# Mutating a minibinder against cytidylate kinase

The starting design is a 66-residue, four-helix minibinder modelled against cytidylate kinase from Bacillota. Helices 1 and 3 supply most of the contacts, while helix 2 and the C-terminal end reach a further patch of the target. All structures and changes in binding described here are computed, and none has been checked by experiment.

Target sequence: MMKFNIIHVTGASGSGTTTLAKFICCKYGYTHLDTDDFFWEAIDPPFTVNREITTRQDLMLEAIERAGKCVISGSLTGWGDIFIPRFNLVIYLYTATELRLKRLRNRELQRFGGRILPGGDMHKEHEEFIKWAAAYDTGGVEMRSAELHREWLKQILCPIIELNGNLSCDENLKRIEHNFYLG

Starting binder: MLSEFEVYRIAKRYYDRLKDPDATDEEFKELFRILRRAGASLDDALFAMSGFFPERFREKFEDLLR

Folding the sequences together gives this model.
């Protein structure tokens, strides 16, 4: 029986990768590893100095080995490709453009209210933001786009499952379970 | 923690400064630090910088990640 001990959840900013990763960990007893915990030196103020790449790699490898079973979420861009041979399953979480932009509008309406609506002082800037946010789906490999993520996925040697980021974690977990035996 | 719109607004504020051909690499890297300190996730900061400055991001992104 193939074992899926090391799972990486990746996807667009705001796609829900960390939420899904934590849900899997809670359900099946995996250790969650957030890449941001390895990226930065633990100093005050935080988020000031990047750890050396080799230090990030060594700490992450040690954490993977200590965990036995882990789900990794967050970006490995620029430092984590050495872990590709260790992955047993990669989950790519994608939210279709229209649904992602609707989610953004609804969230921003809750946060800014009438300021982003027609007649509001932020309306024009917010519409420009929405148009700009669509660039994830239409941009090339020169930016952090869907195309760049899909190019990265070509390096993956283990099974890949693409999931819809607008589905609940329970629905997405059922889709994973249909294809792969976790546990 | 910053919303994606708030990240956009911060990065756009620096667009006028950083589009100048004479803007230094250190000024560009400082935007990354500003976004991260303000509470942008790594992915949101990288998306914003690559979206506004695709060529400069491509040239300097390894330095940002070091």
């Amino acid at each position: 029986m193939m074992k899926f001990n090391i799972i990486h959840v990746t996807g667009a900013s705001g796609s829900g990768t960390t939420t899904l990763a934590k849900f899997i960990c809670c359900k099946y007893g995996y250790t969650h590893l957030d890449t941001d915990d390895f990226f930065w030196e633990a100093i005050d103020p935080p988020f000031t100095v990047n750890r050396e790449i080799t230090t990030r790699q060594d700490l992450m490898l040690e954490a993977i080995e200590r965990a036995g079973k882990c789900v990794i979420s967050g970006s490995l861009t620029g430092w984590g490709d050495i872990f590709i041979p260790r992955f047993n399953l990669v989950i790519y979480l994608y939210t279709a453009t229209e649904l992602r932009l609707k989610r953004l509008r609804n969230r921003e309406l809750q946060r800014f209210g009438g300021r982003i609506l027609p007649g509001g002082d932020m309306h024009k800037e917010h519409e420009e933001f929405i148009k700009w946010a669509a660039a994830y789906d239409t941009g090339g490999v020169e930016m952090r786009s869907a195309e760049l993520h899909r190019e990265w996925l070509k390096q993956i040697l283990c099974p890949i499952i693409e999931l819809n980021g607008n589905l609940s974690c329970d629905e997405n977990l059922k889709r994973i379970e249909h294809n792969f035996y976790l546990g | 923690m910053l919303s994606e719109f708030e990240v956009y607004r911060i990065a756009k504020r620096y667009y006028d400064r950083l589009k100048d051909p004479d803007a230094t690499d250190e000024e560009f890297k400082e935007l990354f630090r500003i976004l991260r300190r303000a509470g942008a996730s790594l992915d949101d900061a990288l998306f914003a910088m690559s979206g506004f400055f695709p060529e400069r991001f491509r040239e300097k992104f390894e330095d940002l990640l070091r």

Each variant is compared with its parent, the best design so far, which stays in place unless a replacement is stated. Mutations always refer to the binder.

## F5Y

Binder F5, in helix 1, sits among target E108, F112, M122, E125, H126 and F129. Changing it to tyrosine is expected to hurt. The variant cannot be placed reliably, perhaps because this partly hydrophobic pocket has no suitable space or partner for a hydroxyl.

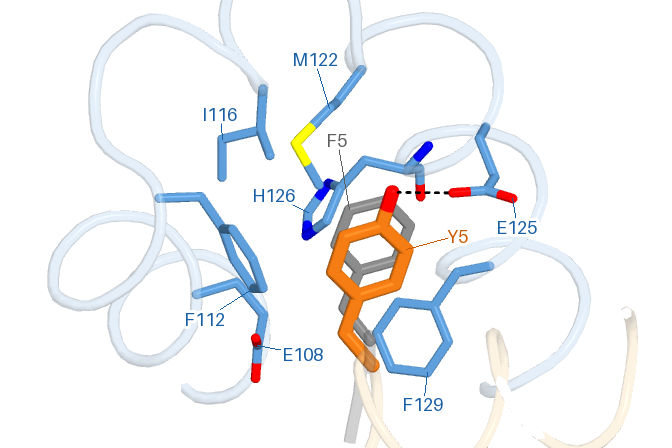
F5Y near target F112, H126 and F129, with the old side chain gray, the new one orange and target residues blue. These views use one predicted model apiece and draw its polar contacts as dashes; the discussion ignores those that don't recur across predictions.

## F5N

Asparagine replaces the same ring between target F112, H126 and F129. The variant comes out behind in the prediction, and its placement is uncertain. A small polar amide probably cannot reproduce the ring's nonpolar contacts.

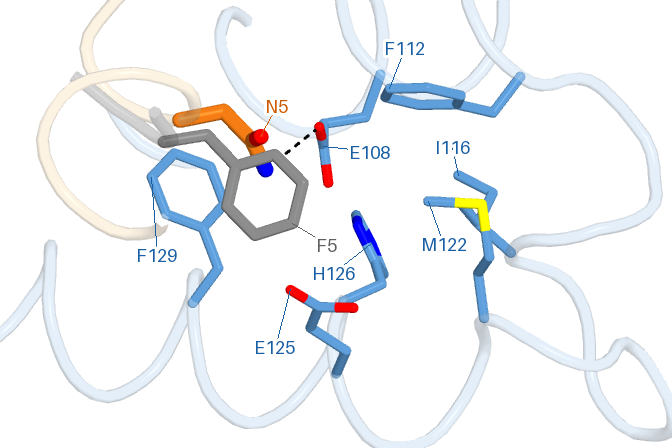
F5N with target F112, M122, H126 and F129.

## G51N

Binder G51, in helix 3, only grazes target W132 and M143. Asparagine here is expected to help, and the variant becomes the parent. N51 lies against both residues and hydrogen-bonds to the backbone of target W132, apparently using space that glycine leaves empty.

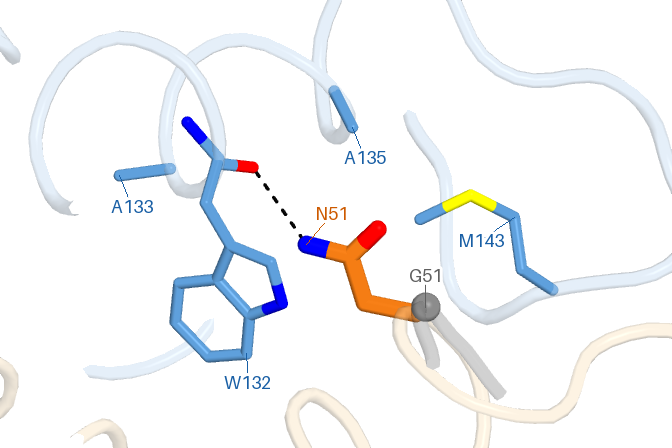
G51N with target W132, A133, A135 and M143.

## R9F

Binder R9 touches target M122 and forms a salt bridge with target E125. Phenylalanine comes out behind in the prediction. The ring still meets E125 but loses the M122 contact and the charge pairing. Binder K12 picks up a bridge to that glutamate, which seems insufficient compensation.

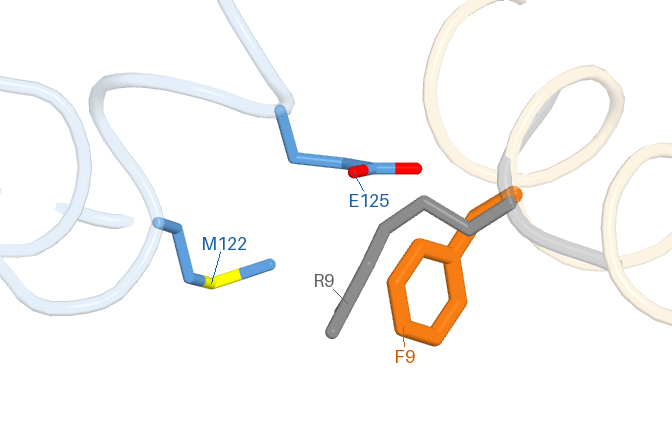
R9F with target M122 and E125.

## Y8V

Binder Y8 rests against target F129 and W132. Shortening it to valine is expected to hurt considerably. No dependable binding arrangement emerges, plausibly because valine cannot span these aromatic rings and is less suited to a helix.

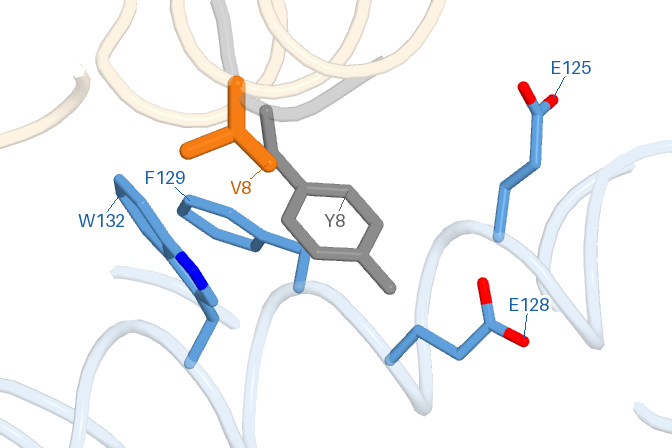
Y8V with target E125, E128, F129 and W132.

## E4L + R66Q

Binder E4 contacts target L104 and F129, while the terminal R66 touches target I53 and hydrogen-bonds through its backbone to target R56. The pair comes out ahead in the prediction and is carried forward. L4 meets target F129 and W132, whereas Q66 makes only faint contact. Leucine plausibly suits the aromatic surface better than glutamate, but neither mutation is tested alone.

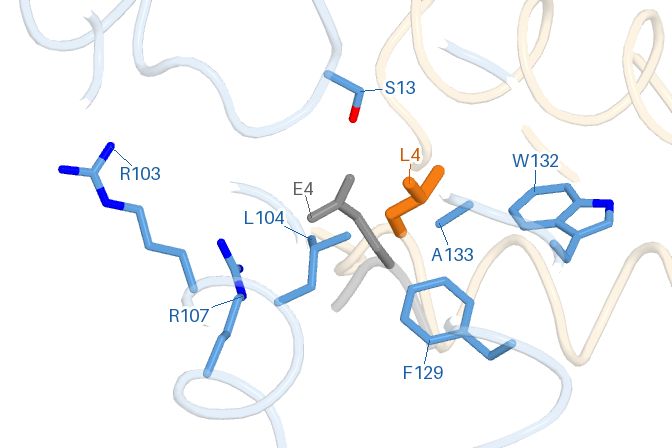
E4L with target L104, R107, F129 and W132.

## F5V + L42I

Binder F5 occupies its pocket beside target F112 and F129, and L42, in helix 3, touches target F39 and S75. Together these mutations are expected to hurt badly, and the binder's position becomes uncertain. Losing the phenylalanine fits the earlier results at position 5, although the branched isoleucine may also disturb helix 3.

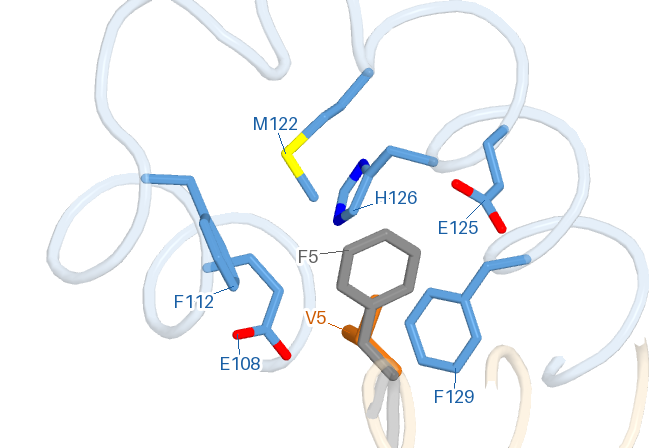
F5V, overlaid on the parent's pose, with target F112, H126 and F129.

## E6D + K12H

Binder E6 and K12 form salt bridges with target R111 and E128, respectively. The variant comes out far behind in the prediction, with no trustworthy placement. Aspartate has less reach and histidine is mostly uncharged, so either bridge could be compromised.

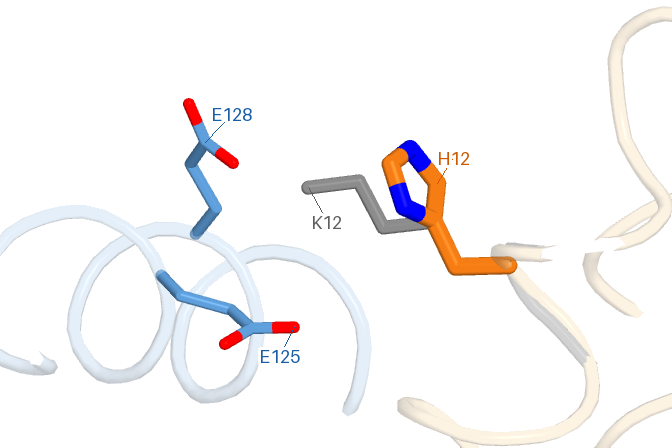
K12H, overlaid on the parent's pose, with target E125 and E128.

## D44T

Binder D44, in helix 3, hydrogen-bonds to target S13. Threonine is expected to hurt substantially. T44 hardly reaches the serine, and nearby binder F47 loses contact with target R144. The carboxylate probably helps hold this helix in position.

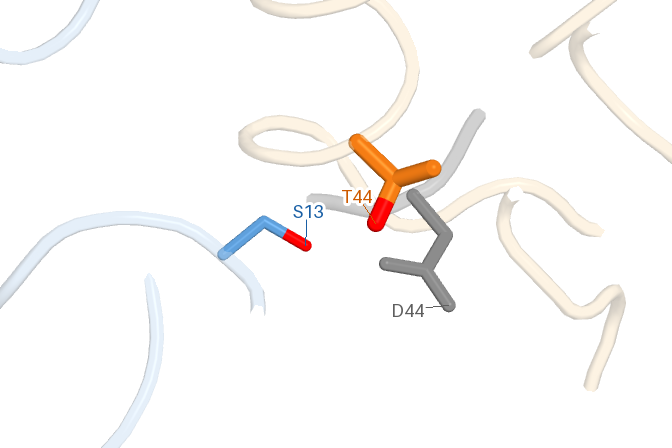
D44T with target S13.

## Y8E + S50D

Binder Y8 lies against target F129 and W132, while S50 touches target M143 and hydrogen-bonds to the backbone of target R144. In the prediction, the pair comes out well behind and lacks a reliable pose. Removing the ring is a likely cost, as with Y8V, but the charge added at position 50 may contribute.

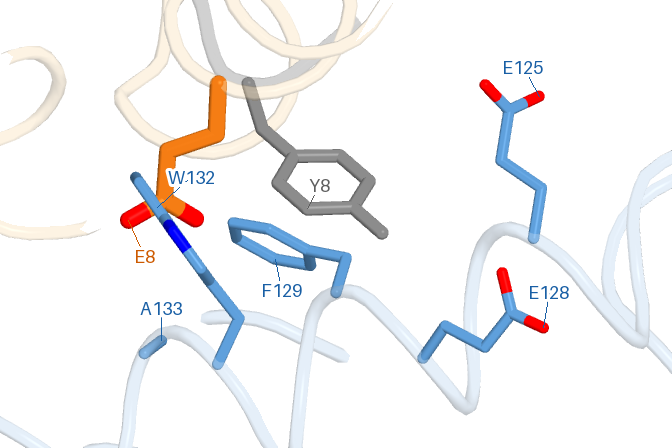
Y8E, overlaid on the parent's pose, with target E128, F129 and W132.

## F61E

Binder F61, in helix 4, contacts target T77. Glutamate comes out about level in the prediction and is not retained. E61 only brushes target T77 and R144, while binder D43 gains a hydrogen bond to the backbone of target S75 and binder F57 meets R144. The ring may contribute little, or these gains may offset its loss.

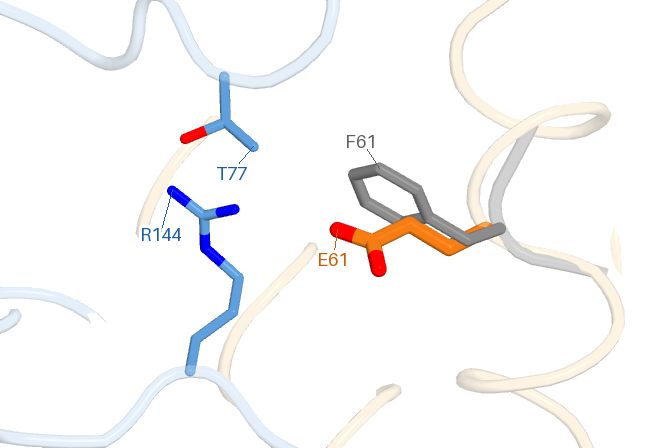
F61E with target T77 and R144.

## S3E + K12R

Binder S3 touches target R107 and hydrogen-bonds to target E108, and K12 pairs with target E128. The combination is expected to hurt severely, leaving the pose unresolved. Glutamate at position 3 could repel E108. Arginine keeps the charge at position 12 but changes its shape, so it may share responsibility.

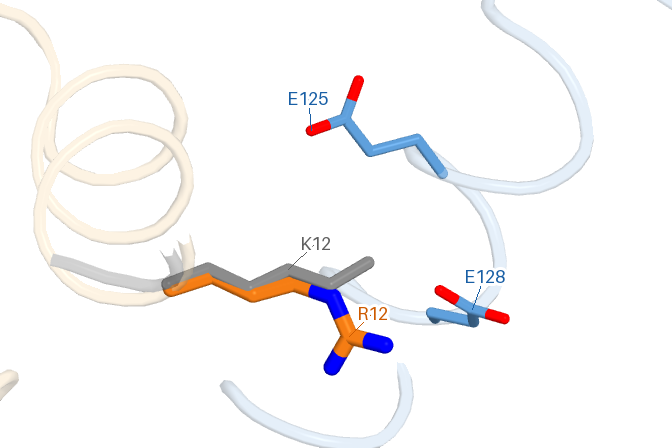
K12R, overlaid on the parent's pose, with target E125 and E128.

## E6I + R9Y

Binder E6 and R9 form salt bridges with target R111 and E125, respectively. This variant comes out far behind in the prediction. I6 now touches target F112 and Y9 lies against E125, but both original bridges are gone. As with R9F, uncharged contact and a substitute bridge from binder K12 appear inadequate, though the mutations' shares are unknown.

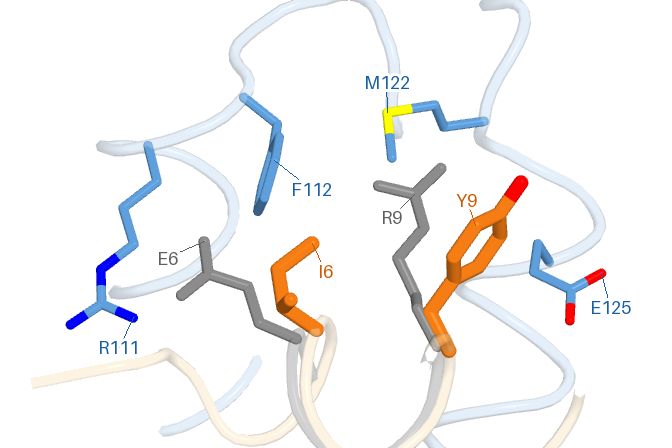
E6I and R9Y with target R111, F112, M122 and E125.

## A48P

Binder A48 faces target W132 from within helix 3. Proline is expected to hurt greatly. P48 still touches the tryptophan, but neighboring binder F47 loses target M143 and R144. Proline lacks the amide hydrogen that a helix needs and probably distorts this segment.

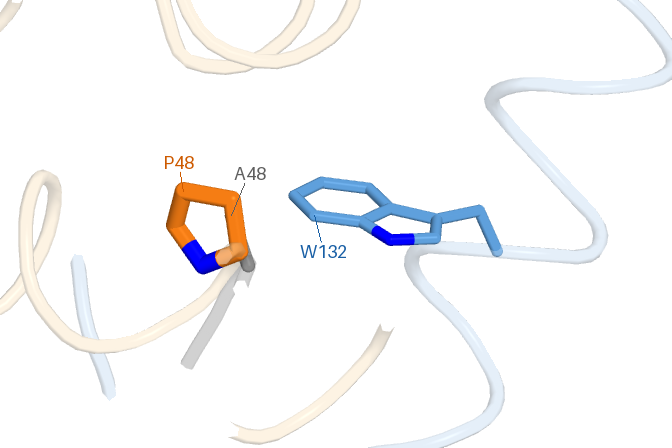
A48P with target W132.

## L46G + F47M

Binder L46 contacts target R144, and binder F47 nestles among target W132, A133, Y136, M143 and R144. The prediction has this variant coming out far behind, without a convincing placement. Glycine may loosen the helix, and methionine may fill the aromatic site poorly. Their effects cannot be separated.

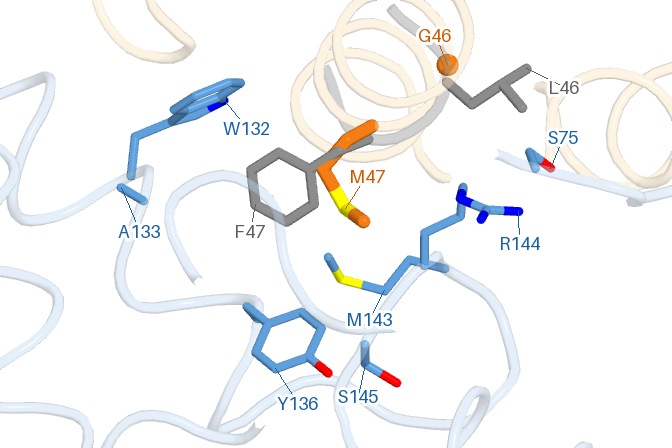
L46G and F47M, overlaid on the parent's pose, with target W132, Y136, M143 and R144.

## A48V + F61Q

Binder A48 touches target W132, and F61 touches target T77. Mutating both is expected to hurt markedly. V48 keeps its contact, Q61 largely withdraws, and binder L4 loses W132. Since F61E is tolerated, crowding by valine is the likelier cause, although this variant does not isolate it.

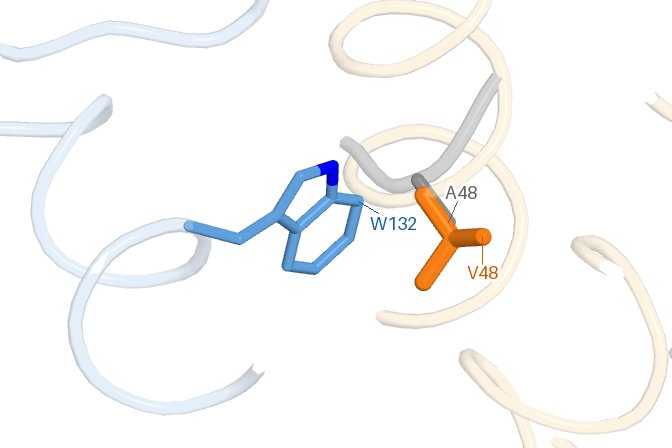
A48V with target W132.

## F57Y

Binder F57, in helix 4, has no consistent contact with the target. Tyrosine comes out ahead in the prediction, and this variant becomes the parent. Y57 only skims target E142 and R144, while binder L65 gains target G78 and binder L64 loses a backbone hydrogen bond to target N50. A hydroxyl may suit the charged surroundings, but the contacts do not clearly explain the gain.

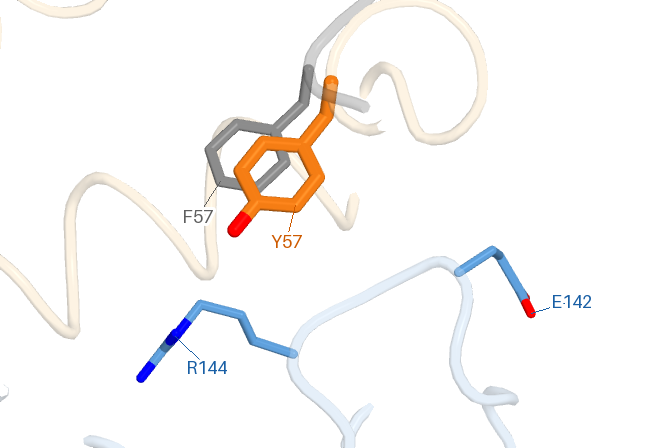
F57Y with target E142 and R144.

## R36T

Binder R36, in helix 2, forms a salt bridge with target D36 and lies along target F39 and W40. Threonine is expected to hurt. T36 keeps W40 and hydrogen-bonds to the backbone of target F47, but loses D36 and F39. Arginine's length and charge probably serve this mixed acidic and aromatic patch better.

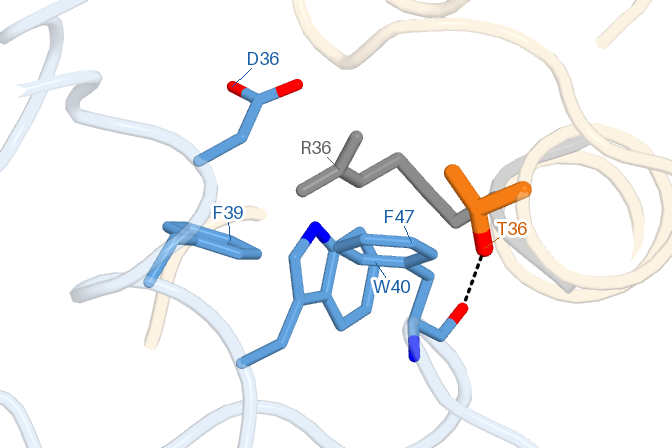
R36T with target D36, F39, W40 and F47.

## The final design

The best design carries E4L + G51N + F57Y + R66Q. It comes out far ahead of the starting design in the prediction, and its interface is modelled with confidence.

Final binder: MLSLFEVYRIAKRYYDRLKDPDATDEEFKELFRILRRAGASLDDALFAMSNFFPERYREKFEDLLQ

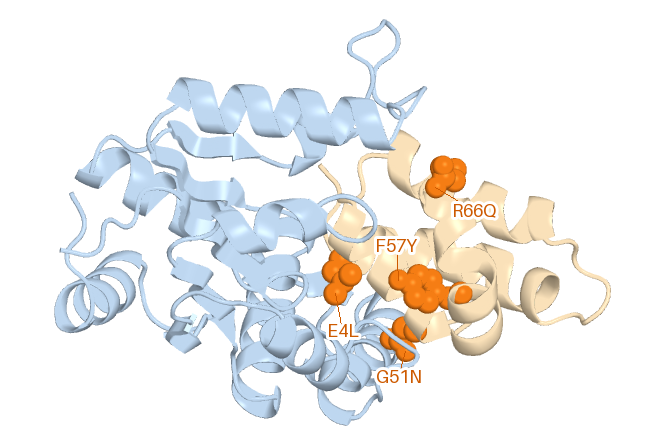
The final complex, with the target pale blue, the binder pale orange and the mutated side chains as orange spheres.

## What the target wants from a binder

The predictions favor close coverage of the target surface around F129 and W132. They prefer phenylalanine at binder position 5 and an aromatic ring at position 8, with less direct support for L4 and F47. Position 48 appears to need a small, helix-friendly residue, while position 51 benefits from an asparagine that reaches the backbone of target W132.

Around this core, the predictions favor specific polar partners: binder R9 for target E125, binder R36 for target D36, and binder D44 for target S13. Binder S3, E6, K12 and S50 also seem worth keeping, though they are changed only in paired mutations. In helix 4, position 61 tolerates glutamate and position 57 prefers tyrosine to phenylalanine.

The changes to avoid, by these predictions, are shrinking or adding polarity to the core aromatics, trading the interface arginines for uncharged residues, and putting proline into helix 3. Glycine or added β-branching in the contact stretch of that helix also looks risky.